# Side-chain substitutions in a minibinder against a sponge importin N-terminal domain-containing protein

The starting design was a 64-residue minibinder that lay with two helices against a helical surface of an importin N-terminal domain-containing protein from *Amphimedon queenslandica*. All structures described here were computed, and every binding outcome is a prediction drawn from them rather than a measurement.

Target sequence, possibly a single domain of the protein: MSVPWQPEPSALHQIVQLLKESQHSNNETQRTVHERLQTLNQFPDFNSYLAYVMVHLKSEDEPTRSVAGLILKNNVREYYLSFPDQVKSYVKEQCLSAIGDASALIRA

Starting binder: MNEEDELYLLLLFIVYDILEIEIKELKEAMESGEGDDKSVEEIEEEIKELIELKEKVKKILKSN

Co-folded model of the target and the binder:
């Protein structure tokens, strides 16, 4: 029986800091942030981290969680079929569960 | 409205897009002559389940 995916604290911290930097940047800083985010996209579970921040990391401010959601939305639209199966399952299940907690229509 | 509503909308859009992508992939697999062990009936049932869930998400999007 496999253990459910969980974020590694060091990686989670780095991702959160980058998401915060993306909110307060000038043009040159934004290009650096974009390059760092593209590097993180190379890690197989990066999109699982984005889902985790968006859905579970309530200690972070909502703009930071919204940035995670925006990047995840774009990555799903462009790359979902390329996600590893484990990442597809995590992202789908976590987002569905979060909607279901807020909506009776999904729970039925 | 507020930041929580924005997060909720993002969740809805992400799930909607995932369901559309999965439905399209299953329809293409069925049209290409089915793959592995799954019968056409099994694939059709999966598609119906995904469509039903997508319509629930769409209703929520329309009400917001």
């Amino acid at each position: 029986m496999s253990v459910p995916w969980q974020p590694e604290p060091s990686a989670l911290h780095q991702i959160v800091q980058l998401l915060k930097e993306s909110q307060h940047s000038n043009n040159e800083t934004q290009r650096t942030v974009h390059e760092r985010l593209q590097t993180l996209n190379q890690f197989p579970d990066f999109n699982s981290y984005l889902a985790y921040v968006m859905v579970h990391l309530k200690s972070e401010d909502e703009p930071t969680r919204s940035v995670a959601g925006l990047i995840l939305k774009n990555n799903v639209r462009e790359y979902y079929l390329s996600f590893p199966d484990q990442v597809k399952s995590y992202v789908k299940e976590q987002c569905l569960s979060a909607i279901g907690d807020a909506s009776a229509l999904i729970r039925a | 409205m507020n930041e929580e509503d924005e997060l909720y909308l993002l969740l809805l859009f992400i799930v909607y897009d995932i369901l559309e992508i999965e439905i399209k992939e299953l329809k293409e697999a069925m049209e290409s002559g089915e793959g592995d062990d799954k019968s056409v009936e099994e694939i059709e049932e999966e598609i119906k389940e995904l469509i039903e869930l997508k319509e629930k998400v769409k209703k929520i999007l329309k009400s917001n």

Binder helix 1 supplied most of the interface. Near its N-terminus, E3, E4 and L7 faced target E62, placing acid close to acid. In the middle, binder L10 lay over target S66, G69 and L70, while L11, I14 and V15 covered a hydrophobic patch including target M54, L72, C95 and I99. Further along, binder I18 and I21 met the region around target Y80, and binder D17 and E22 formed salt bridges with target R77 and K92, respectively. Helix 2 reached the edge of the site through L53, K56 and I60.

Each variant was made from, and compared with, the best design at that point, called the parent. Substitutions always refer to the binder.

## 1. E25->D + K56->V

This pair was predicted to be harmless. On helix 1, D25 rested against target L81, which the glutamate had only grazed. On helix 2, valine gave up the hydrogen bond from K56 to the backbone of target A108 and found no lasting partner, suggesting that this bond mattered little. The starting design remained the parent.

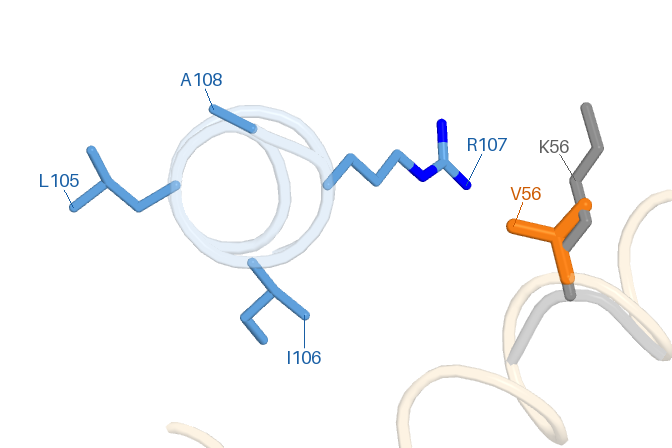
Binder K56->V beside target L105, I106, R107 and A108, with the old side chain in gray, the new one in orange and target residues in blue. Only one of the repeated predictions is pictured each time, with dashes for its possible hydrogen bonds; the discussion ignores those that don't recur across predictions.

## 2. D17->S + I60->M

Predicted affinity was essentially unchanged. Serine at 17 lost the salt bridge to target R77 and only brushed V76. The flexible M60 kept target L105 and I106 and extended to I99 and S103. Either the loss and gain offset each other or both were minor, and neither substitution was kept.

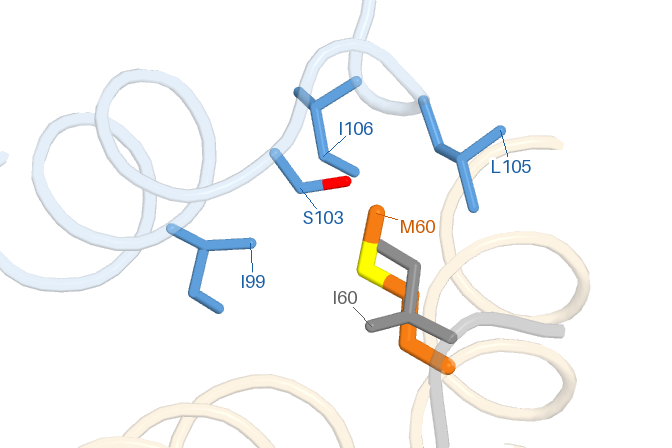
Binder I60->M with target I99, S103, L105 and I106.

## 3. L12->M + I18->A + L19->A + E22->K

The variant was predicted to bind far more weakly and was discarded. It could not be placed reliably on the target, so only the old contacts offer clues. L12 had touched target I99, and L19 had skimmed K92. I18 had lain against target V76, Y80 and K92, while E22 had hydrogen-bonded to Y80 and paired with K92. Removing hydrophobic bulk and setting a positive charge beside a target lysine plausibly undermined this end of helix 1.

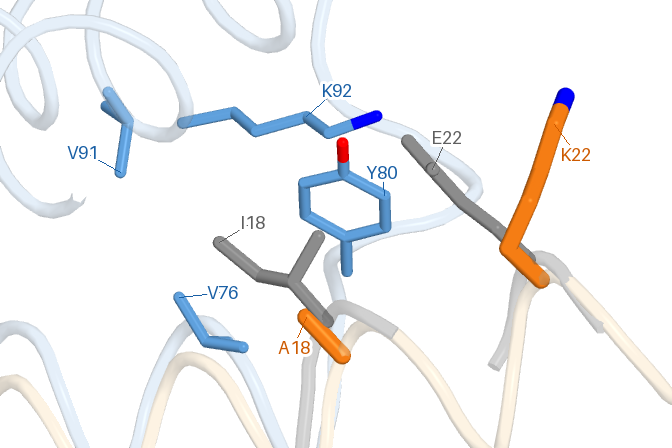
Binder I18->A + E22->K, laid onto the parent's pose, with target V76, Y80, V91 and K92.

## 4. L10->F + I14->F + V15->F + L53->Y

These aromatic substitutions were computed to be unfavorable and were dropped. F10 traded target S66 for M54 and K73, F14 additionally reached V76, V91 and C95, and F15 added K92. Y53 stayed on target L96, while binder F13 lost its contact with target K73. Broader contact thus did not mean a better fit, perhaps because the rings crowded the center of the interface.

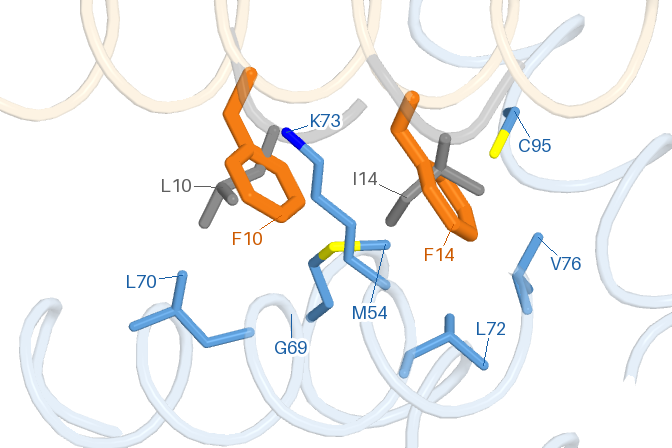
Binder I14->F + L10->F with target M54, G69, L70, L72, K73, V76 and C95.

## 5. L11->Q + L53->F

The two changes left predicted binding about where it was. Glutamine at 11 kept target M54 and C95 and gained V55, but released A98 and I99. On helix 2, F53 spread from target L96 to I99, A102 and L105, which may have compensated for a polar side chain in the hydrophobic patch. The parent was retained.

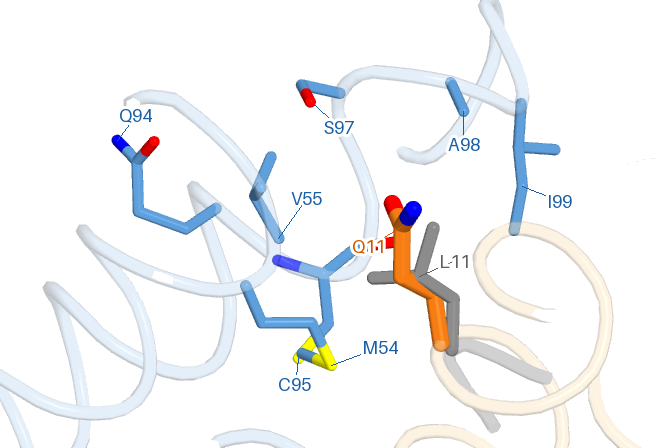
Binder L11->Q with target M54, V55, Q94, C95, S97, A98 and I99.

## 6. I18->Y + K56->R

This combination was computed to be neutral and was not adopted. Y18 maintained the isoleucine's contacts with target Y80 and K92, though not V76, so the position apparently had room for a ring. R56 leaned on target I106 in place of the lysine's hydrogen bond to the A108 backbone.

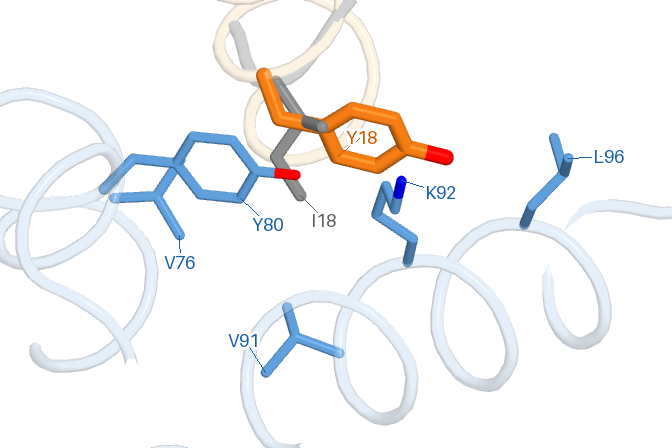
Binder I18->Y with target V76, Y80, V91, K92 and L96.

## 7. E3->Q + F13->E

No clear shift in affinity was predicted. Q3 removed a negative charge near target E62 but lost contact with P63. E13 stayed against target K73, as the phenylalanine had, and added a salt bridge to it. Both changes looked electrostatically sensible, yet such charge interactions may be worth little where water screens them. The parent stood.

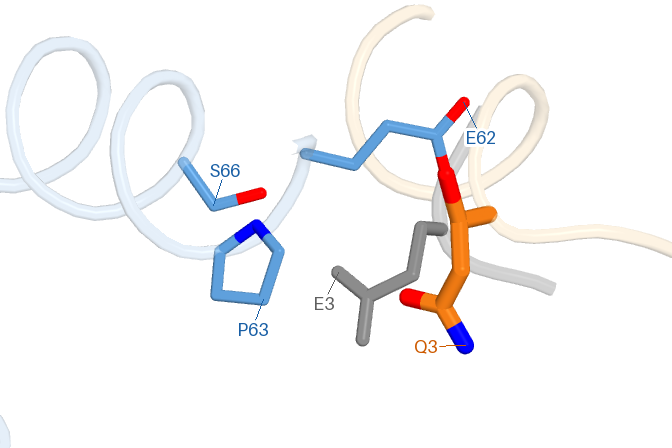
Binder E3->Q with target E62, P63 and S66.

## 8. L53->F + I60->F

With these helix 2 substitutions, predicted affinity was lower, and both were set aside. F53 added target I99 and S103 to L96, whereas F60 kept I106 but lost L105. Binder K56 also exchanged its hydrogen bond for contact with target I106. Since F53 had been tolerated in variant 5, F60 or the combination of rings was the likelier cause.

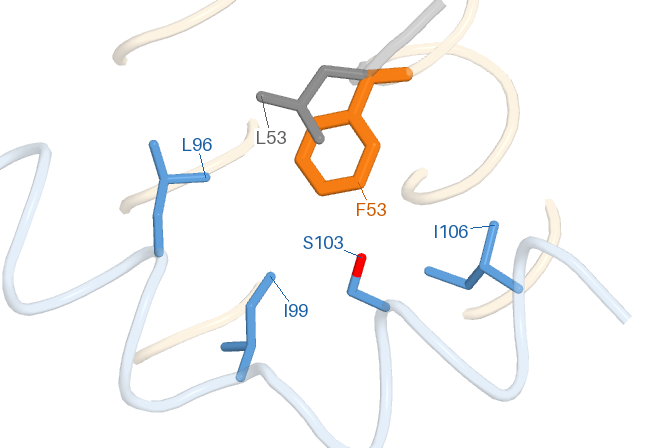
Binder L53->F with target L96, I99, S103 and I106.

## 9. E4->K + Y8->L + L53->E + I60->M

Together these were predicted to be harmless, and the parent was unchanged. K4 lost a backbone-mediated hydrogen bond with target E62, along with the acid-acid proximity, and made no persistent contact. L8 only grazed target I99 and A102, E53 loosened from L96, and M60 moved to I99. That so much contact could be shed suggests that these outlying positions contributed little.

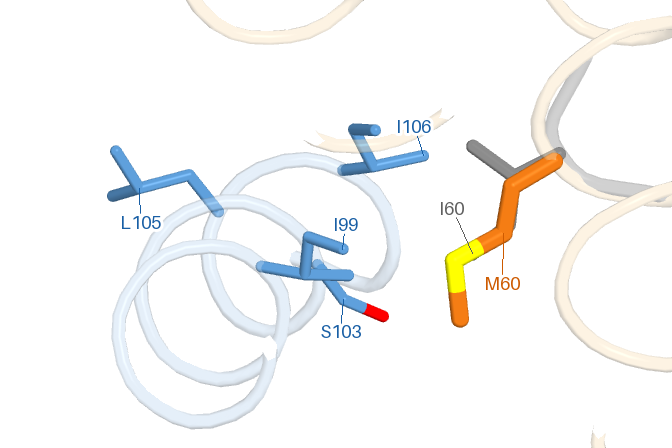
Binder I60->M with target I99, S103, L105 and I106.

## 10. L10->M + L11->M

The double methionine variant was predicted to bind about as well as the parent, which it did not replace. M10 exchanged target S66 for M54, and M11 exchanged I99 for V55. Binder E4 gained a salt bridge to target R65, while Y8 left I99 and A102. The flexible, nonpolar side chains seemed to redistribute the packing without improving it.

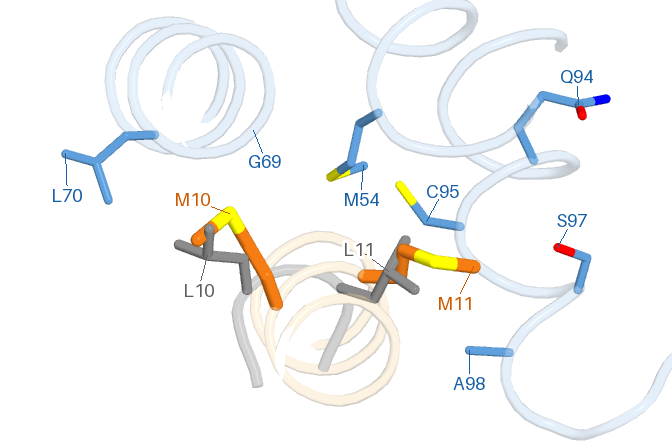
Binder L11->M + L10->M with target M54, G69, L70, Q94, C95, S97 and A98.

## 11. V15->W + I21->F

This pair was predicted to be harmful and was rejected. W15 kept target L96 and I99 but shifted from C95 to K92, while F21 added R77 to Y80 and L81. Binder Y8, L53 and K56 all lost contacts, although E25 gained a salt bridge to target K88. As in variant 4, a ring at 15 may have been too large, but neither variant tested it alone.

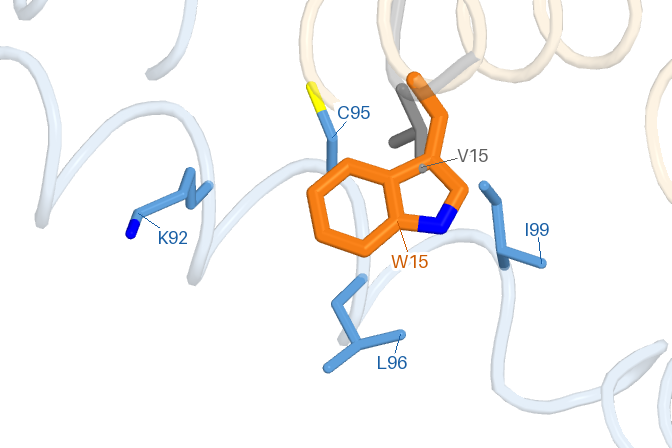
Binder V15->W with target K92, C95, L96 and I99.

## 12. L10->M + I21->V + K56->R + I60->L

The computed effect was negligible, so none of these was carried forward. M10 preserved the contacts with target S66, G69 and L70, and V21 those with Y80 and L81, as expected of conservative replacements. R56 had no stable partner, and L60 left target L105 and I106 to skim I99 and S103. Helix 2 contacts again appeared expendable.

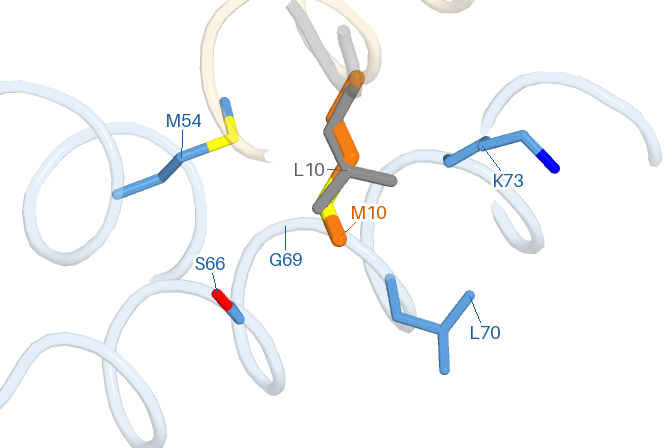
Binder L10->M with target M54, S66, G69, L70 and K73.

## 13. L7->R + L11->I

This variant was predicted to bind more tightly and became the parent. L7 had rested on target E62, R65 and S66. Arginine instead formed a salt bridge with E62 and a hydrogen bond to the M54 backbone, and lay along M54, E62 and R65, despite sharing the charge of R65. I11 kept the leucine's contacts with target M54, C95, A98 and I99, while helix 2 loosened. The new polar bonds offer the readiest explanation, although the branched shape of I11 may also have contributed.

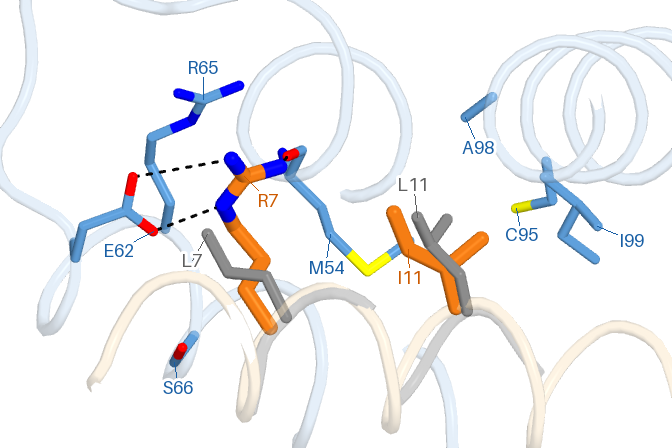
Binder L11->I + L7->R with target M54, E62, R65, S66, C95, A98 and I99.

## 14. E4->D + L10->M + L12->T + L19->Y

Predicted affinity fell below that of the new parent, which was kept. D4 no longer packed against target E62 but remained near its charge. M10 lost target S66, T12 nearly let go of I99, and Y19 settled onto K92. Binder R7 also lost packing against target E62, and E22 lost its hydrogen bond and packing with Y80. Small losses along helix 1 probably accumulated.

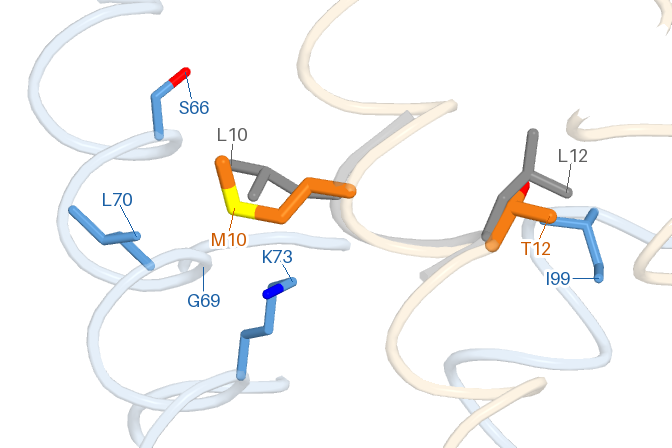
Binder L10->M + L12->T with target S66, G69, L70, K73 and I99.

## 15. I11->L + L19->V + I21->V + I60->N

The set was computed to be unfavorable and was not retained. The restored L11 touched the same target residues as isoleucine. V19 lost a faint contact with target K92, V21 lost the parent's contact with V76, and N60 met I106. Binder E4 and R7 no longer packed against target E62, nor D17 against R77. The result was consistent with a preference for I11, but the accompanying changes left that unproven.

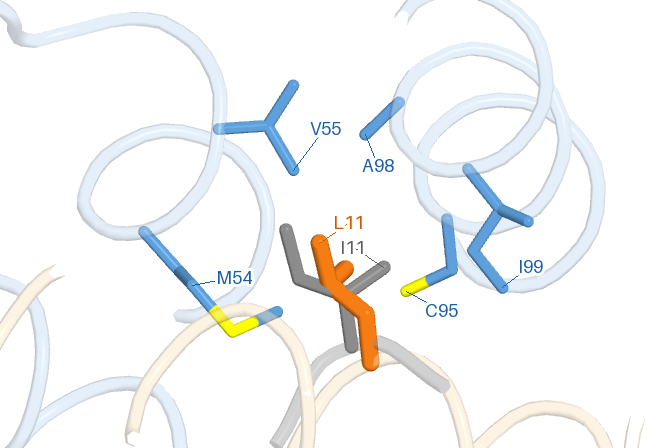
Binder I11->L with target M54, V55, C95, A98 and I99.

## 16. R7->K + L12->I + E22->S + I60->V

Predicted affinity was much lower, and the variant was discarded. K7 stayed close to the positive target R65 but made neither the E62 salt bridge nor the hydrogen bond to the M54 backbone. S22 lost its bonds to target Y80 and K92. I12 still touched target I99, and V60 had no consistent contact. Losing polar anchors at both ends of helix 1 was the likely cause, and positive charge alone did not reproduce the arginine's interactions.

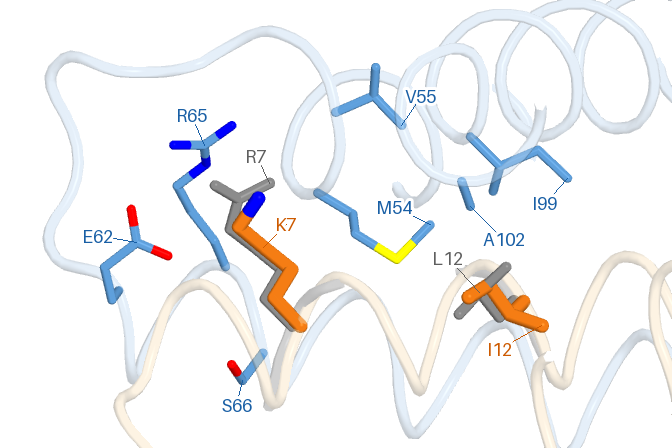
Binder R7->K + L12->I with target M54, V55, E62, R65, S66, I99 and A102.

## 17. I18->E + E22->H

These substitutions were predicted to be severely harmful and were dropped. No trustworthy bound arrangement emerged. In the parent, I18 had packed against target Y80 and K92, and E22 had made polar bonds to both. Glutamate at 18 would put a charge where a nonpolar side chain had fitted, and a largely neutral histidine would be a poor partner for K92. The same two positions had been altered in variant 3.

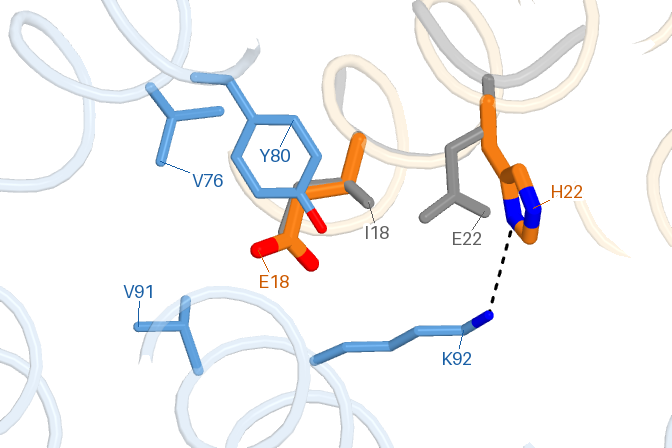
Binder I18->E + E22->H with target V76, Y80, V91 and K92.

## 18. Y8->F + L12->G + D17->Q + L53->W

The changes were predicted to make little difference, and the parent stayed. F8 moved from target A102 to I99, which G12 scarcely reached. Q17 turned from target R77 to V76, and W53 lay against L96 and I106. Binder V15 left target I99 as V57 arrived there. Neighboring side chains may have covered for the one removed at 12.

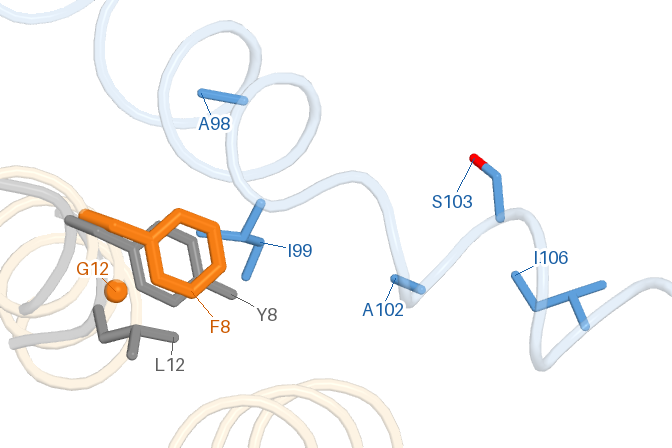
Binder Y8->F + L12->G with target A98, I99, A102, S103 and I106.

## 19. E6->Y + L10->I + F13->Q + L53->E

This combination was predicted to be helpful and was adopted. Y6 packed against target S66, where the glutamate had lacked a steady contact, and I10 preserved the leucine's coverage of S66, G69 and L70. Q13 stayed against target K73 and added a hydrogen bond, its amide being able to engage the lysine's amine. E53, like the leucine, only brushed target L96, and binder E22 lost packing against Y80 but kept its hydrogen bond. The new contacts at 6 and 13 plausibly explain the gain, though neither was isolated.

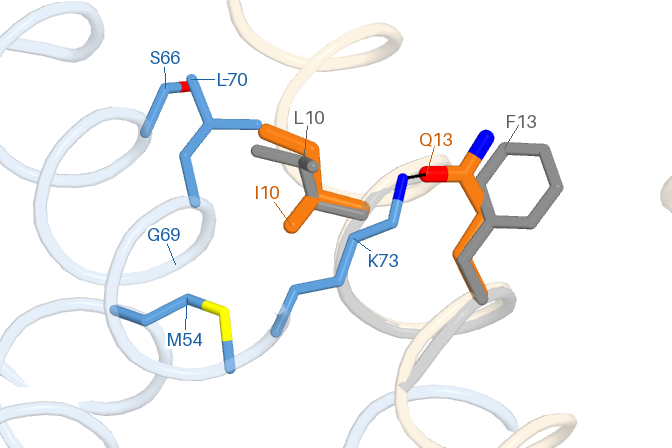
Binder L10->I + F13->Q with target M54, S66, G69, L70 and K73.

## The final design and what the target favors

Variant 19 was the best design overall. It carried E6->Y + L7->R + L10->I + L11->I + F13->Q + L53->E, had a confidently modeled interface, and was predicted to bind more tightly than the starting design.

Final binder: MNEEDYRYLIILQIVYDILEIEIKELKEAMESGEGDDKSVEEIEEEIKELIEEKEKVKKILKSN

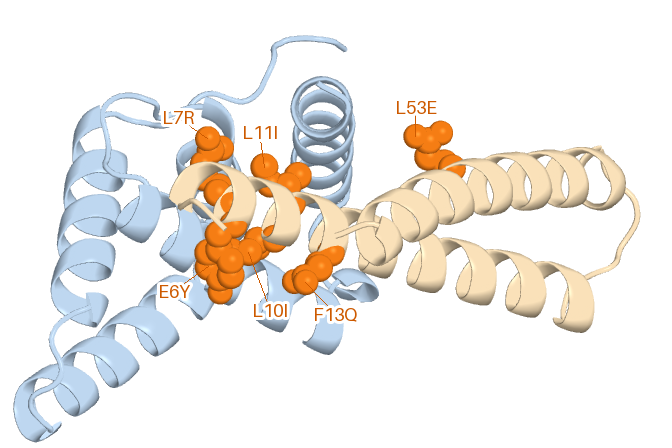
The final complex, with the target in pale blue, the binder in pale orange and side chains that differ from the start as orange spheres.

The predictions favor an interface carried by helix 1, with an aliphatic center and a polar anchor at each end. In the center, they favor isoleucine at binder 10, 11 and 14 and valine at 15, covering target M54, G69, L70, L72, C95 and I99. Isoleucines at 18 and 21 continue this stripe toward target Y80 and L81, although tyrosine was tolerated at 18.

At one end, the preferred anchor is arginine at 7, bonded to target E62 and the M54 backbone. At the other, it is glutamate at 22, bonded to target Y80 and K92. Along the flank, the best design had tyrosine at 6 against target S66 and a hydrogen-bonding glutamine at 13 against K73. Positions 8 and 17 and the helix 2 contacts were more permissive.

The predictions argue against crowding 10, 14 and 15 with aromatic rings, pairing phenylalanines at 53 and 60, placing alanine or an acid at 18, and replacing R7 or E22. Every variant lacking E22 was predicted to bind far more weakly. Because substitutions always came in groups, these preferences are inferences from combinations.